# Side-chain preferences of a minibinder for a TIGR00270 family protein

The target was a TIGR00270 family protein from Candidatus Thermoplasmatota, possibly a single domain of it. Its binding site consisted largely of loops and strands, with both hydrophobic and charged side chains.

Target sequence: MKEKLYCEVCGRETSVLIPVIIDGALVYACPRCAKLGTPVKRKTEPPPPPRRPVPRRRGRSPDLLAVEWELVEDYGRRIREARNRLNMTLDELASRVGERRSALAKIERGELRPTDQVIARLERVLGIKLRFKIEEKS

The starting design was a three-helix minibinder of 84 residues: SAAFMREFVRINRDFRLDMEAAKSFDAQQRVFKRFRRRLHRLYRRILASGAKAETLKMLIKEALRRLNKAQDRTYDEQRRRENQ

Backbone model:
């Protein structure tokens, strides 16, 4: 049986692991993720990161829009309560947001995460906020 | 800092193993939910601790972005199968 290597940082399969220090921890990372850290070897200079490696920190403000929004943990409850306040049936809401009734039922129970498109429609139709920036309190 | 990064590494490993064991769409959705919850909890603990850990915070956000895309793909594939 063949042993496979996995980057500890991104989880992807890789052919080589490079020991690096990231935020004070020794991790074994693929070549791409290794560029985020300082190699443990001291005399063989690590290949200098290209002057701007893959992550372009300046391309956006530090924490804007990389993954800036996350769905609140209680989205199912918020959707159900808002739908009830509007006296909508499950069928009516499903039709307005472009989902099957069975999928929306699972969404209201928190068993299925809606797609980003459906999340936006739910917010608009119900007049509620379901997304927050991860750095904000939820 | 180093403890938070090691926890992130463990969360990633556990996610990979749990996804390998997940045999159904519903099982995969449960694994996605656990992984997301663990990432959120870790992020909040970093903030509460006052630790700077800027690279780790960025990595957690990137992991969440990849997770959301993977989950959307899985959902769209399941929906298409049910419609056909």
């Amino acid at each position: 049986m063949k042993e496979k290597l996995y980057c500890e940082v991104c989880g992807r399969e890789t052919s080589v692991l490079i020991p690096v220090i990231i935020d004070g921890a020794l991790v074994y990372a693929c070549p791409r993720c290794a560029k985020l850290g300082t190699p443990v070897k001291r005399k063989t200079e690590p290949p200098p990161p290209p002057r701007r490696p893959v992550p372009r920190r300046r391309g956006r403000s530090p924490d804007l829009l990389a993954v800036e929004w996350e769905l609140v943990e209680d989205y199912g409850r918020r959707i159900r309560e808002a739908r009830n306040r509007l006296n909508m049936t499950l069928d009516e809401l499903a039709s307005r947001v472009g989902e099957r009734r069975s999928a929306l039922a699972k969404i209201e129970r928190g068993e299925l995460r809606p797609t980003d498109q459906v999340i936006a429609r739910l917010e608009r139709v119900l007049g509620i906020k379901l997304r927050f920036k991860i750095e904000e309190k939820s | 800092s180093a403890a938070f990064m090691r926890e992130f590494v463990r969360i990633n490993r556990d996610f990979r193993l749990d996804m390998e064991a997940a045999k159904s769409f519903d099982a995969q959705q449960r694994v996605f939910k656990r992984f997301r919850r663990r990432l959120h909890r870790l992020y909040r603990r970093i903030l509460a601790s006052g630790a700077k850990a800027e690279t780790l915070k960025m990595l957690i956000k990137e992991a969440l972005r990849r997770l959301n895309k993977a989950q959307d793909r899985t959902y769209d594939e399941q929906r298409r199968r049910e419609n056909q």

Nothing was measured experimentally; all structures and binding effects were computational predictions. Each candidate carried substitutions in the binder and was compared with the current lead, initially the starting design.

## Helices 2 and 3 along the target's C-terminal half

The first candidate, L64F with D72G in helix 3, underperformed in silico. Phe64 rested against target Glu70 and Ile134, which leucine had only grazed, but Gly72 gave up packing on target Thr115. Glycine also destabilizes helices, which may have outweighed the added contact.

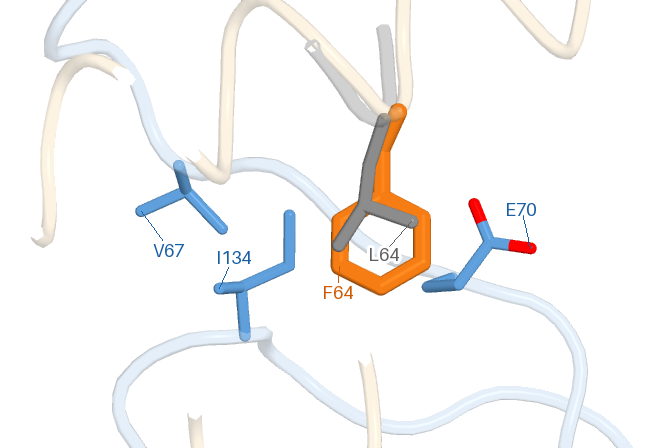
L64F beside target Val67, Glu70 and Ile134, with the old side chain gray, the new one orange and target residues blue. In every panel, a dashed line is a polar contact in that particular model; the text counts only contacts that most of the models share.

With Y43V, Y75Q and R79E, predicted affinity decreased. Val43 in helix 2 kept target Ile134 but lost Glu135. In helix 3, Gln75 lost tyrosine's hydrogen bond to target Glu99, and Glu79 formed a salt bridge with target Arg100 instead of Glu99. Releasing Glu99 plausibly contributed.

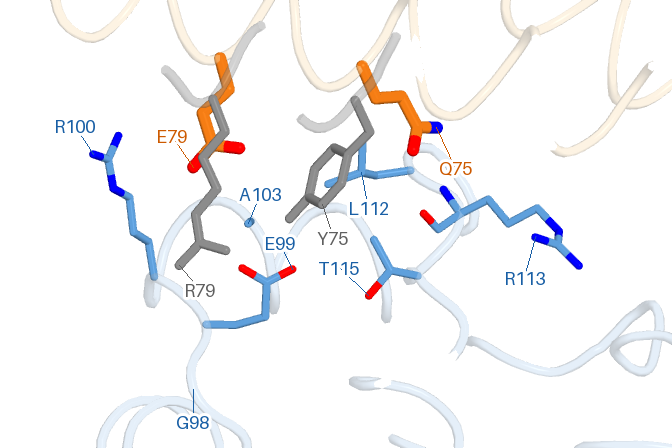
Y75Q and R79E near target Glu99, Arg100, Leu112 and Arg113.

The helix 3 combination E54F, L59F and L64F was predicted to bind worse. Position 54 remained peripheral, Phe59 added target Ile22 to its contacts with Val9 and Leu36, and Phe64 again met target Glu70 and Ile134. Binder Asp72 and Tyr75 lost packing farther along, suggesting that the rings shifted the helix.

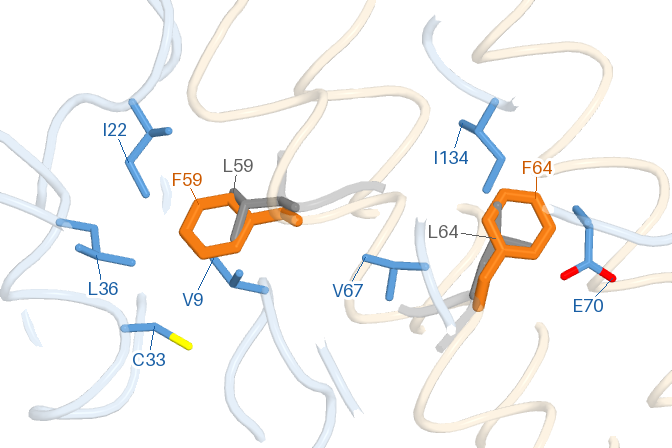
L59F and L64F with target Val9, Ile22, Leu36, Glu70 and Ile134.

R16K with R36Q made binding far less likely, by the model, which could not place the binder reliably. Binder Arg16 in helix 1 had lain against target Tyr6, while Arg36 in helix 2 had paired with target Glu70 and packed against Arg113. Either arginine might have been needed.

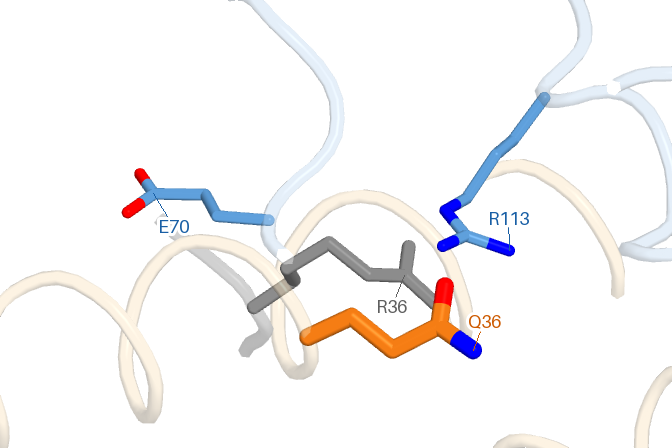
R36Q beside target Glu70 and Arg113.

## Contacts around the target's Ile22 and Ile134

Predicted affinity fell with E20M and T55F. Met20 in helix 1 gained packing on target Tyr6, but Phe55 in helix 3 lost threonine's contact with target Ile22, and binder Phe8 left target Val9. The ring may have fitted poorly where a small branched residue had sat.

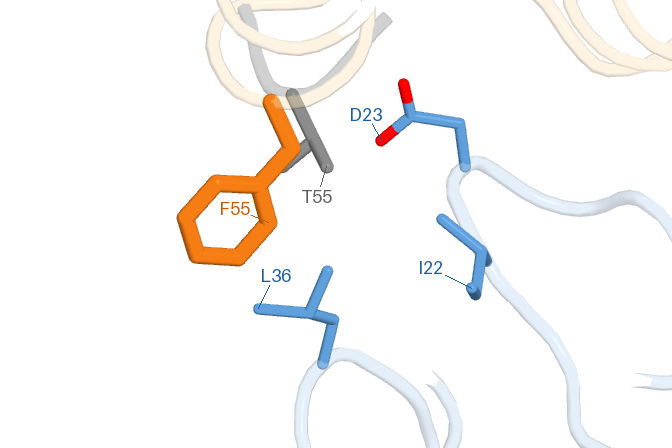
T55F near target Ile22, Asp23 and Leu36.

R6M with K61G left predicted binding about the same. Met6 in helix 1 settled on target Ala25, whereas Gly61 in helix 3 lost packing on target Ile134 and a salt bridge to Glu135. Either those contacts mattered little or the methionine compensated.

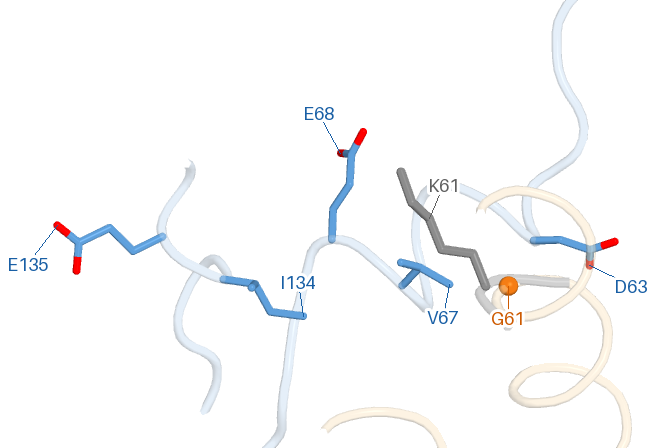
K61G near target Val67, Ile134 and Glu135.

The candidate carrying H40L, Y43F and A53L outperformed the starting design in silico and became the current lead. In helix 2, Leu40 added target Ile134 to its contact with Glu70, and Phe43 kept its packing without tyrosine's hydrogen bond to target Glu135. Leu53, in a loop, now lay against target Asp23. Better nonpolar coverage of Ile134 was a plausible cause, although no substitution was tested alone.

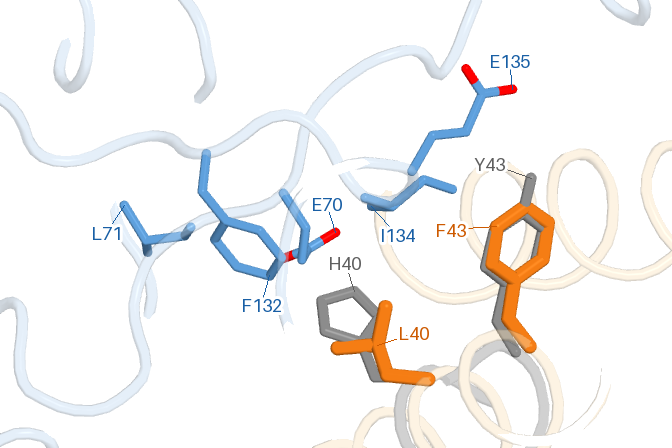
H40L and Y43F with target Glu70, Phe132, Ile134 and Glu135.

R37I, L56Y and E62Y together were predicted to bind worse than this lead. Ile37 in helix 2 lost the salt bridge to target Glu73. In helix 3, Tyr56 engaged target Asp23, and Tyr62 reached target Cys10, Arg12 and Leu64. These gains apparently did not offset the missing charge pair and the packing lost by binder Leu47, Leu53 and Thr55.

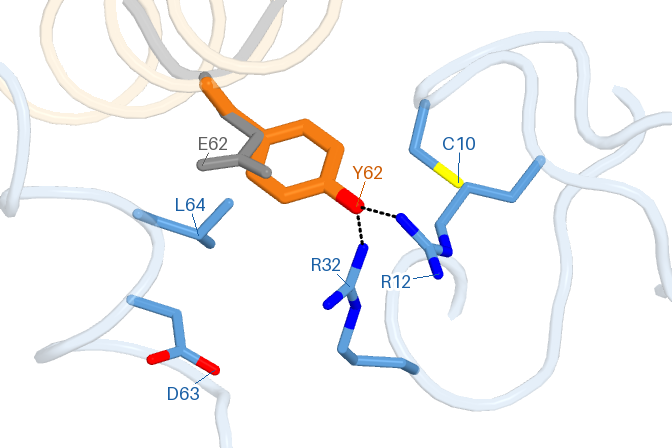
E62Y near target Cys10, Arg12 and Leu64.

## The length of helix 3

Predicted affinity increased with M58L, L59I and E62D, and all were carried forward. Leu58 made less contact than methionine, but Ile59 extended from target Val9 to Ile22 and Leu36. Where glutamate had lacked a steady partner, Asp62 packed on target Leu64 and hydrogen-bonded to the Leu65 backbone, which binder Arg65 also engaged. The shorter acid may have allowed a closer approach to this loop.

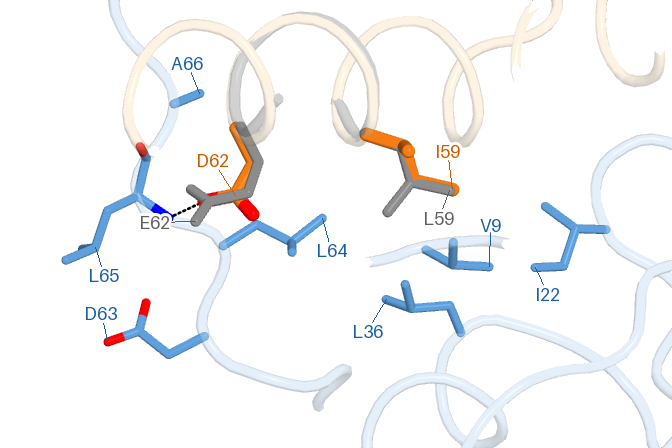
L59I and E62D with target Val9, Ile22, Leu36, Leu64 and Leu65.

Q71N with D76Q was predicted to bind better still and became the current lead. Asn71 drew back from target Arg113, while Gln76 brushed target Thr115, where aspartate had made no stable contact. Binder Lys33 regained a hydrogen bond to the backbone of target Gly110. The substituted residues' own contacts did not explain the gain.

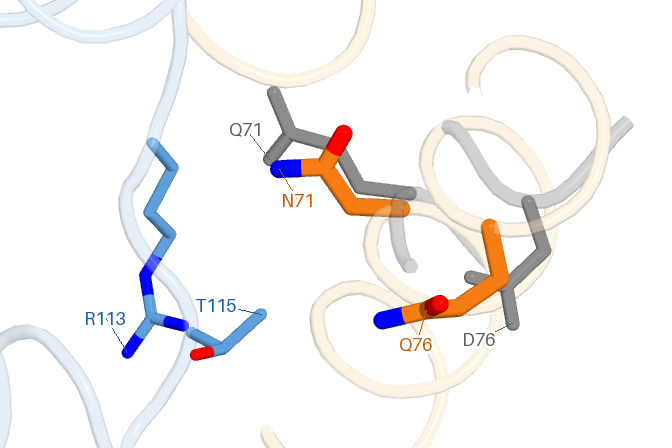
Q71N and D76Q beside target Arg113 and Thr115.

Combining F43Y, D62M and N68Q lowered predicted affinity. Tyr43 restored the hydrogen bond to target Glu135, and Gln68 switched from target Glu70 and Arg113 to Asp116. Met62 touched target Ala66, but neither it nor binder Arg65 bonded to the target's Leu65 backbone. Loosening that loop was one possible cost.

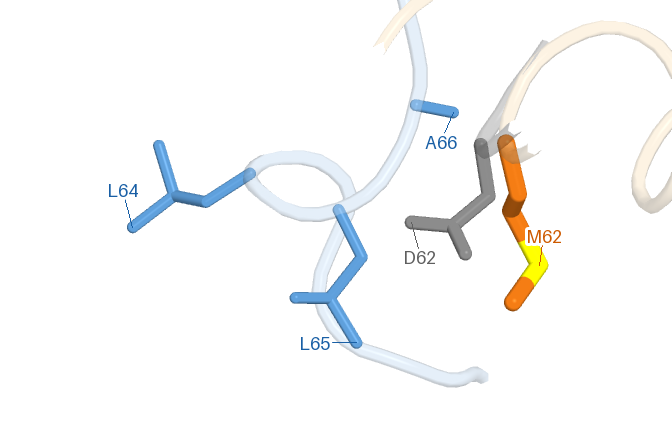
D62M beside target Leu64, Leu65 and Ala66.

E54R, L64K and R66T produced a large decrease in predicted affinity. Arg54 gained a backbone hydrogen bond to target Asp23, but Thr66 lost arginine's packing and backbone bond at target Cys10. Lys64 brought a charge near hydrophobic target Ile134, and binder Arg36, Leu40 and Phe43 each lost packing, suggesting a disturbance that reached helix 2.

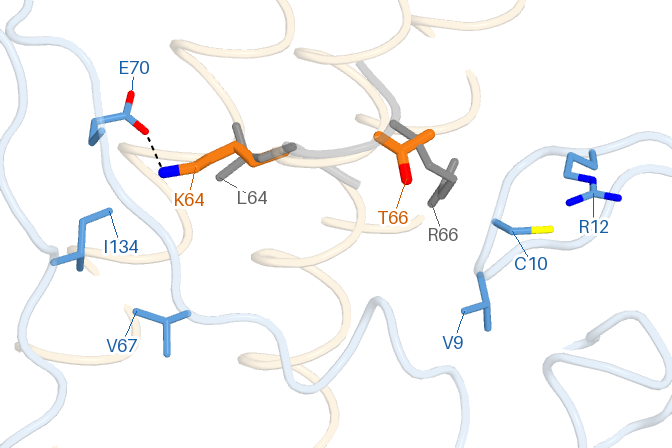
L64K and R66T with target Cys10, Arg12, Glu70 and Ile134.

## Helix 2 and the target's Glu70

The pair L40W and E82Q underperformed in silico. Trp40 added target Ile134 to the Glu70 and Phe132 that leucine now touched, but binder Arg36, Leu47 and Lys61 lost packing, perhaps through crowding. At the end of helix 3, Gln82 reduced a salt bridge with target Arg100 to a hydrogen bond.

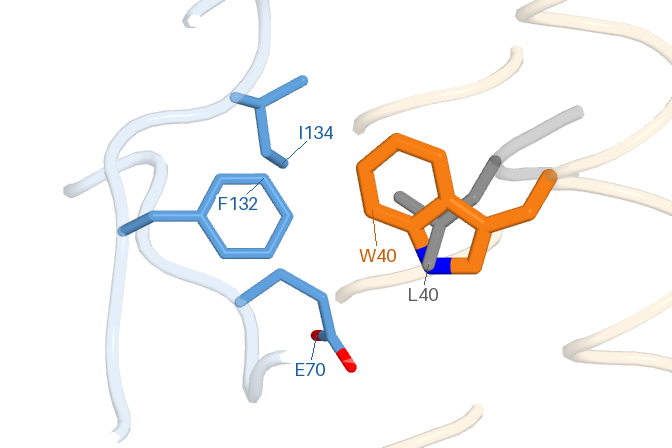
L40W against target Glu70, Phe132 and Ile134.

R36K, L58M and D62L were together predicted to bind far worse. Lys36 gained a salt bridge to target Glu70 and a bond to the Leu71 backbone, but lost packing on Arg113. Met58 remained marginal, and Leu62 lost hold of target Leu64 and Leu65. Both replacements of binder Arg36 had accompanied large losses, so its flat guanidinium group may have mattered beyond its charge, although other substitutions were present each time.

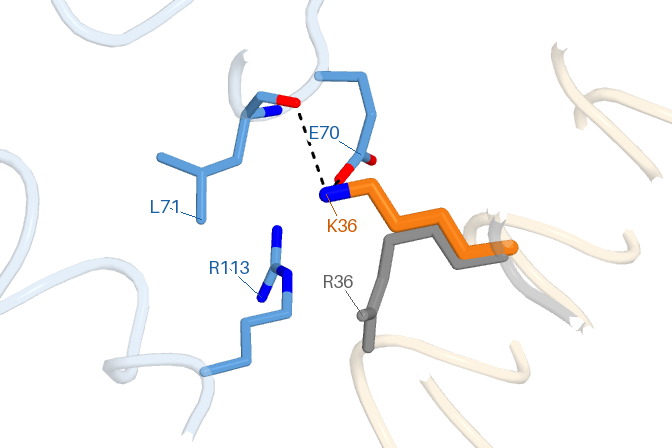
R36K with target Glu70, Leu71 and Arg113.

## Helices 1 and 3 at the target's N-terminal region

Predicted affinity was essentially unchanged by F8L and A48E, which were not retained. Leu8 only skimmed target Val9, where phenylalanine had packed, and position 48 in helix 2 had no stable partner before or after. The ring at position 8 therefore appeared dispensable.

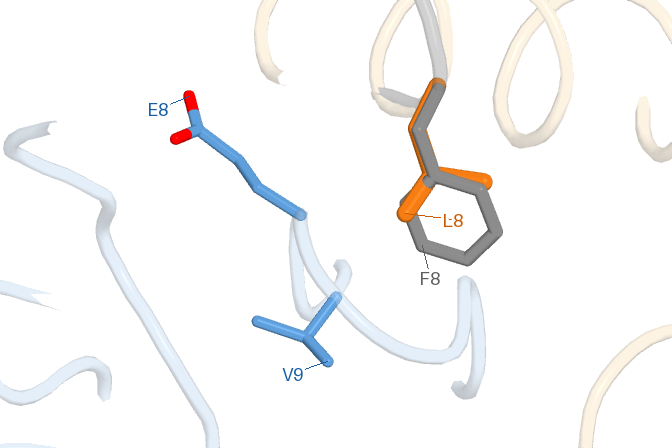
F8L beside target Glu8 and Val9.

With R16W and E54Y, the binder was less likely to bind, by the model. Trp16 left target Tyr6 for Gly11, while position 54 stayed at the fringe of target Asp23. Arginine often stacks on aromatic rings, and losing the Tyr6 contact was the likelier explanation.

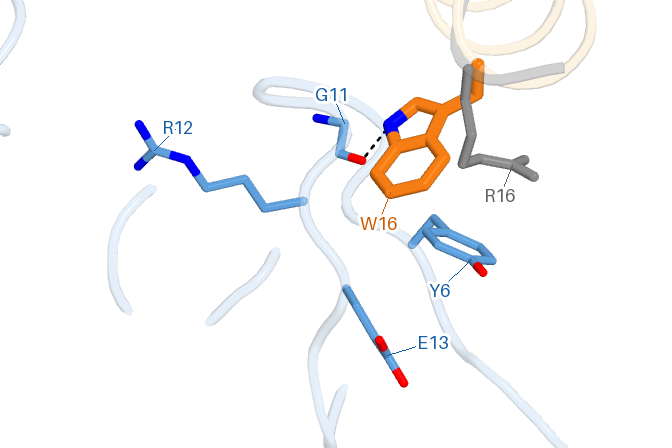
R16W near target Tyr6, Gly11 and Arg12.

L56G, I59L and D62H also decreased predicted affinity. Gly56 preserved the backbone bond to target Asp23, and His62 kept aspartate's contacts. However, Leu59 lost target Ile22, and binder Thr55 lost its own bond to Asp23. Poorer packing or a more flexible start to helix 3 could have been responsible.

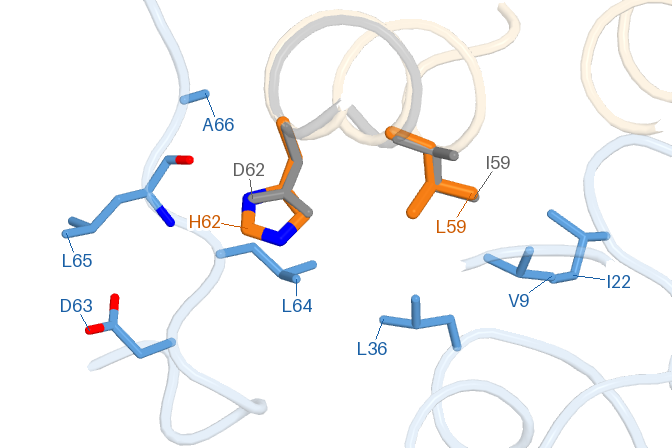
I59L and D62H with target Val9, Ile22, Leu36, Leu64 and Leu65.

The candidate with N12W, L56K and K61V underperformed by a wide margin in silico, with no dependable binding pose. Binder Asn12 had hydrogen-bonded to the backbone of target Glu8 and Val9, Leu56 had bonded through its backbone to target Asp23, and Lys61 had paired with target Glu135. Since removing the Lys61 side chain had been tolerated earlier, the bulky Trp12 was a reasonable but unproven suspect.

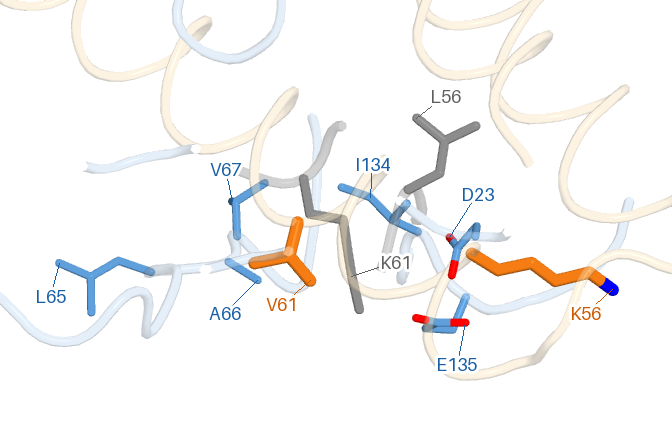
K61V and L56K, laid onto the current lead's pose, near target Asp23, Ile134 and Glu135.

## The interface as a whole

The best design combined H40L, Y43F, A53L, M58L, L59I, E62D, Q71N and D76Q. Its interface was modelled confidently, and it was predicted to bind far better than the start.

Final sequence: SAAFMREFVRINRDFRLDMEAAKSFDAQQRVFKRFRRRLLRLFRRILASGAKLETLKLIIKDALRRLNKANDRTYQEQRRRENQ

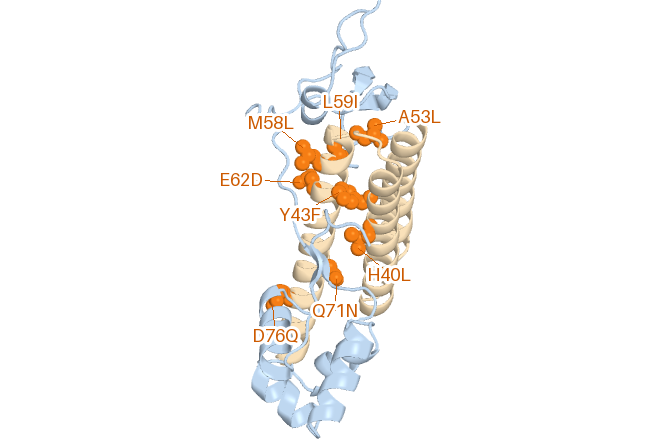
The final complex, with the target pale blue, the binder pale orange and side chains that differ from the start as orange spheres.

Because substitutions came in groups, individual preferences remained inferences. The predictions favored nonpolar residues of moderate size: binder Leu40 and Phe43 over target Phe132 and Ile134, and Ile59 against target Val9, Ile22 and Leu36. They also favored short polar side chains facing exposed backbone, with binder Asn12 at target Glu8 and Val9, and Asp62 at target Leu65.

The best-ranked designs kept binder Arg16 on target Tyr6, Arg36 at target Glu70 and Arg113, and Arg66 at target Cys10. Binder Arg37, Tyr75, Arg79 and Glu82 supplied polar or charged partners for target Glu73, Glu99 and Arg100. The predictions argued against replacing these arginines, placing lysine at binder position 64, or adding bulky rings at positions 12, 40, 55, 59 and 64, even where a ring made extra contacts.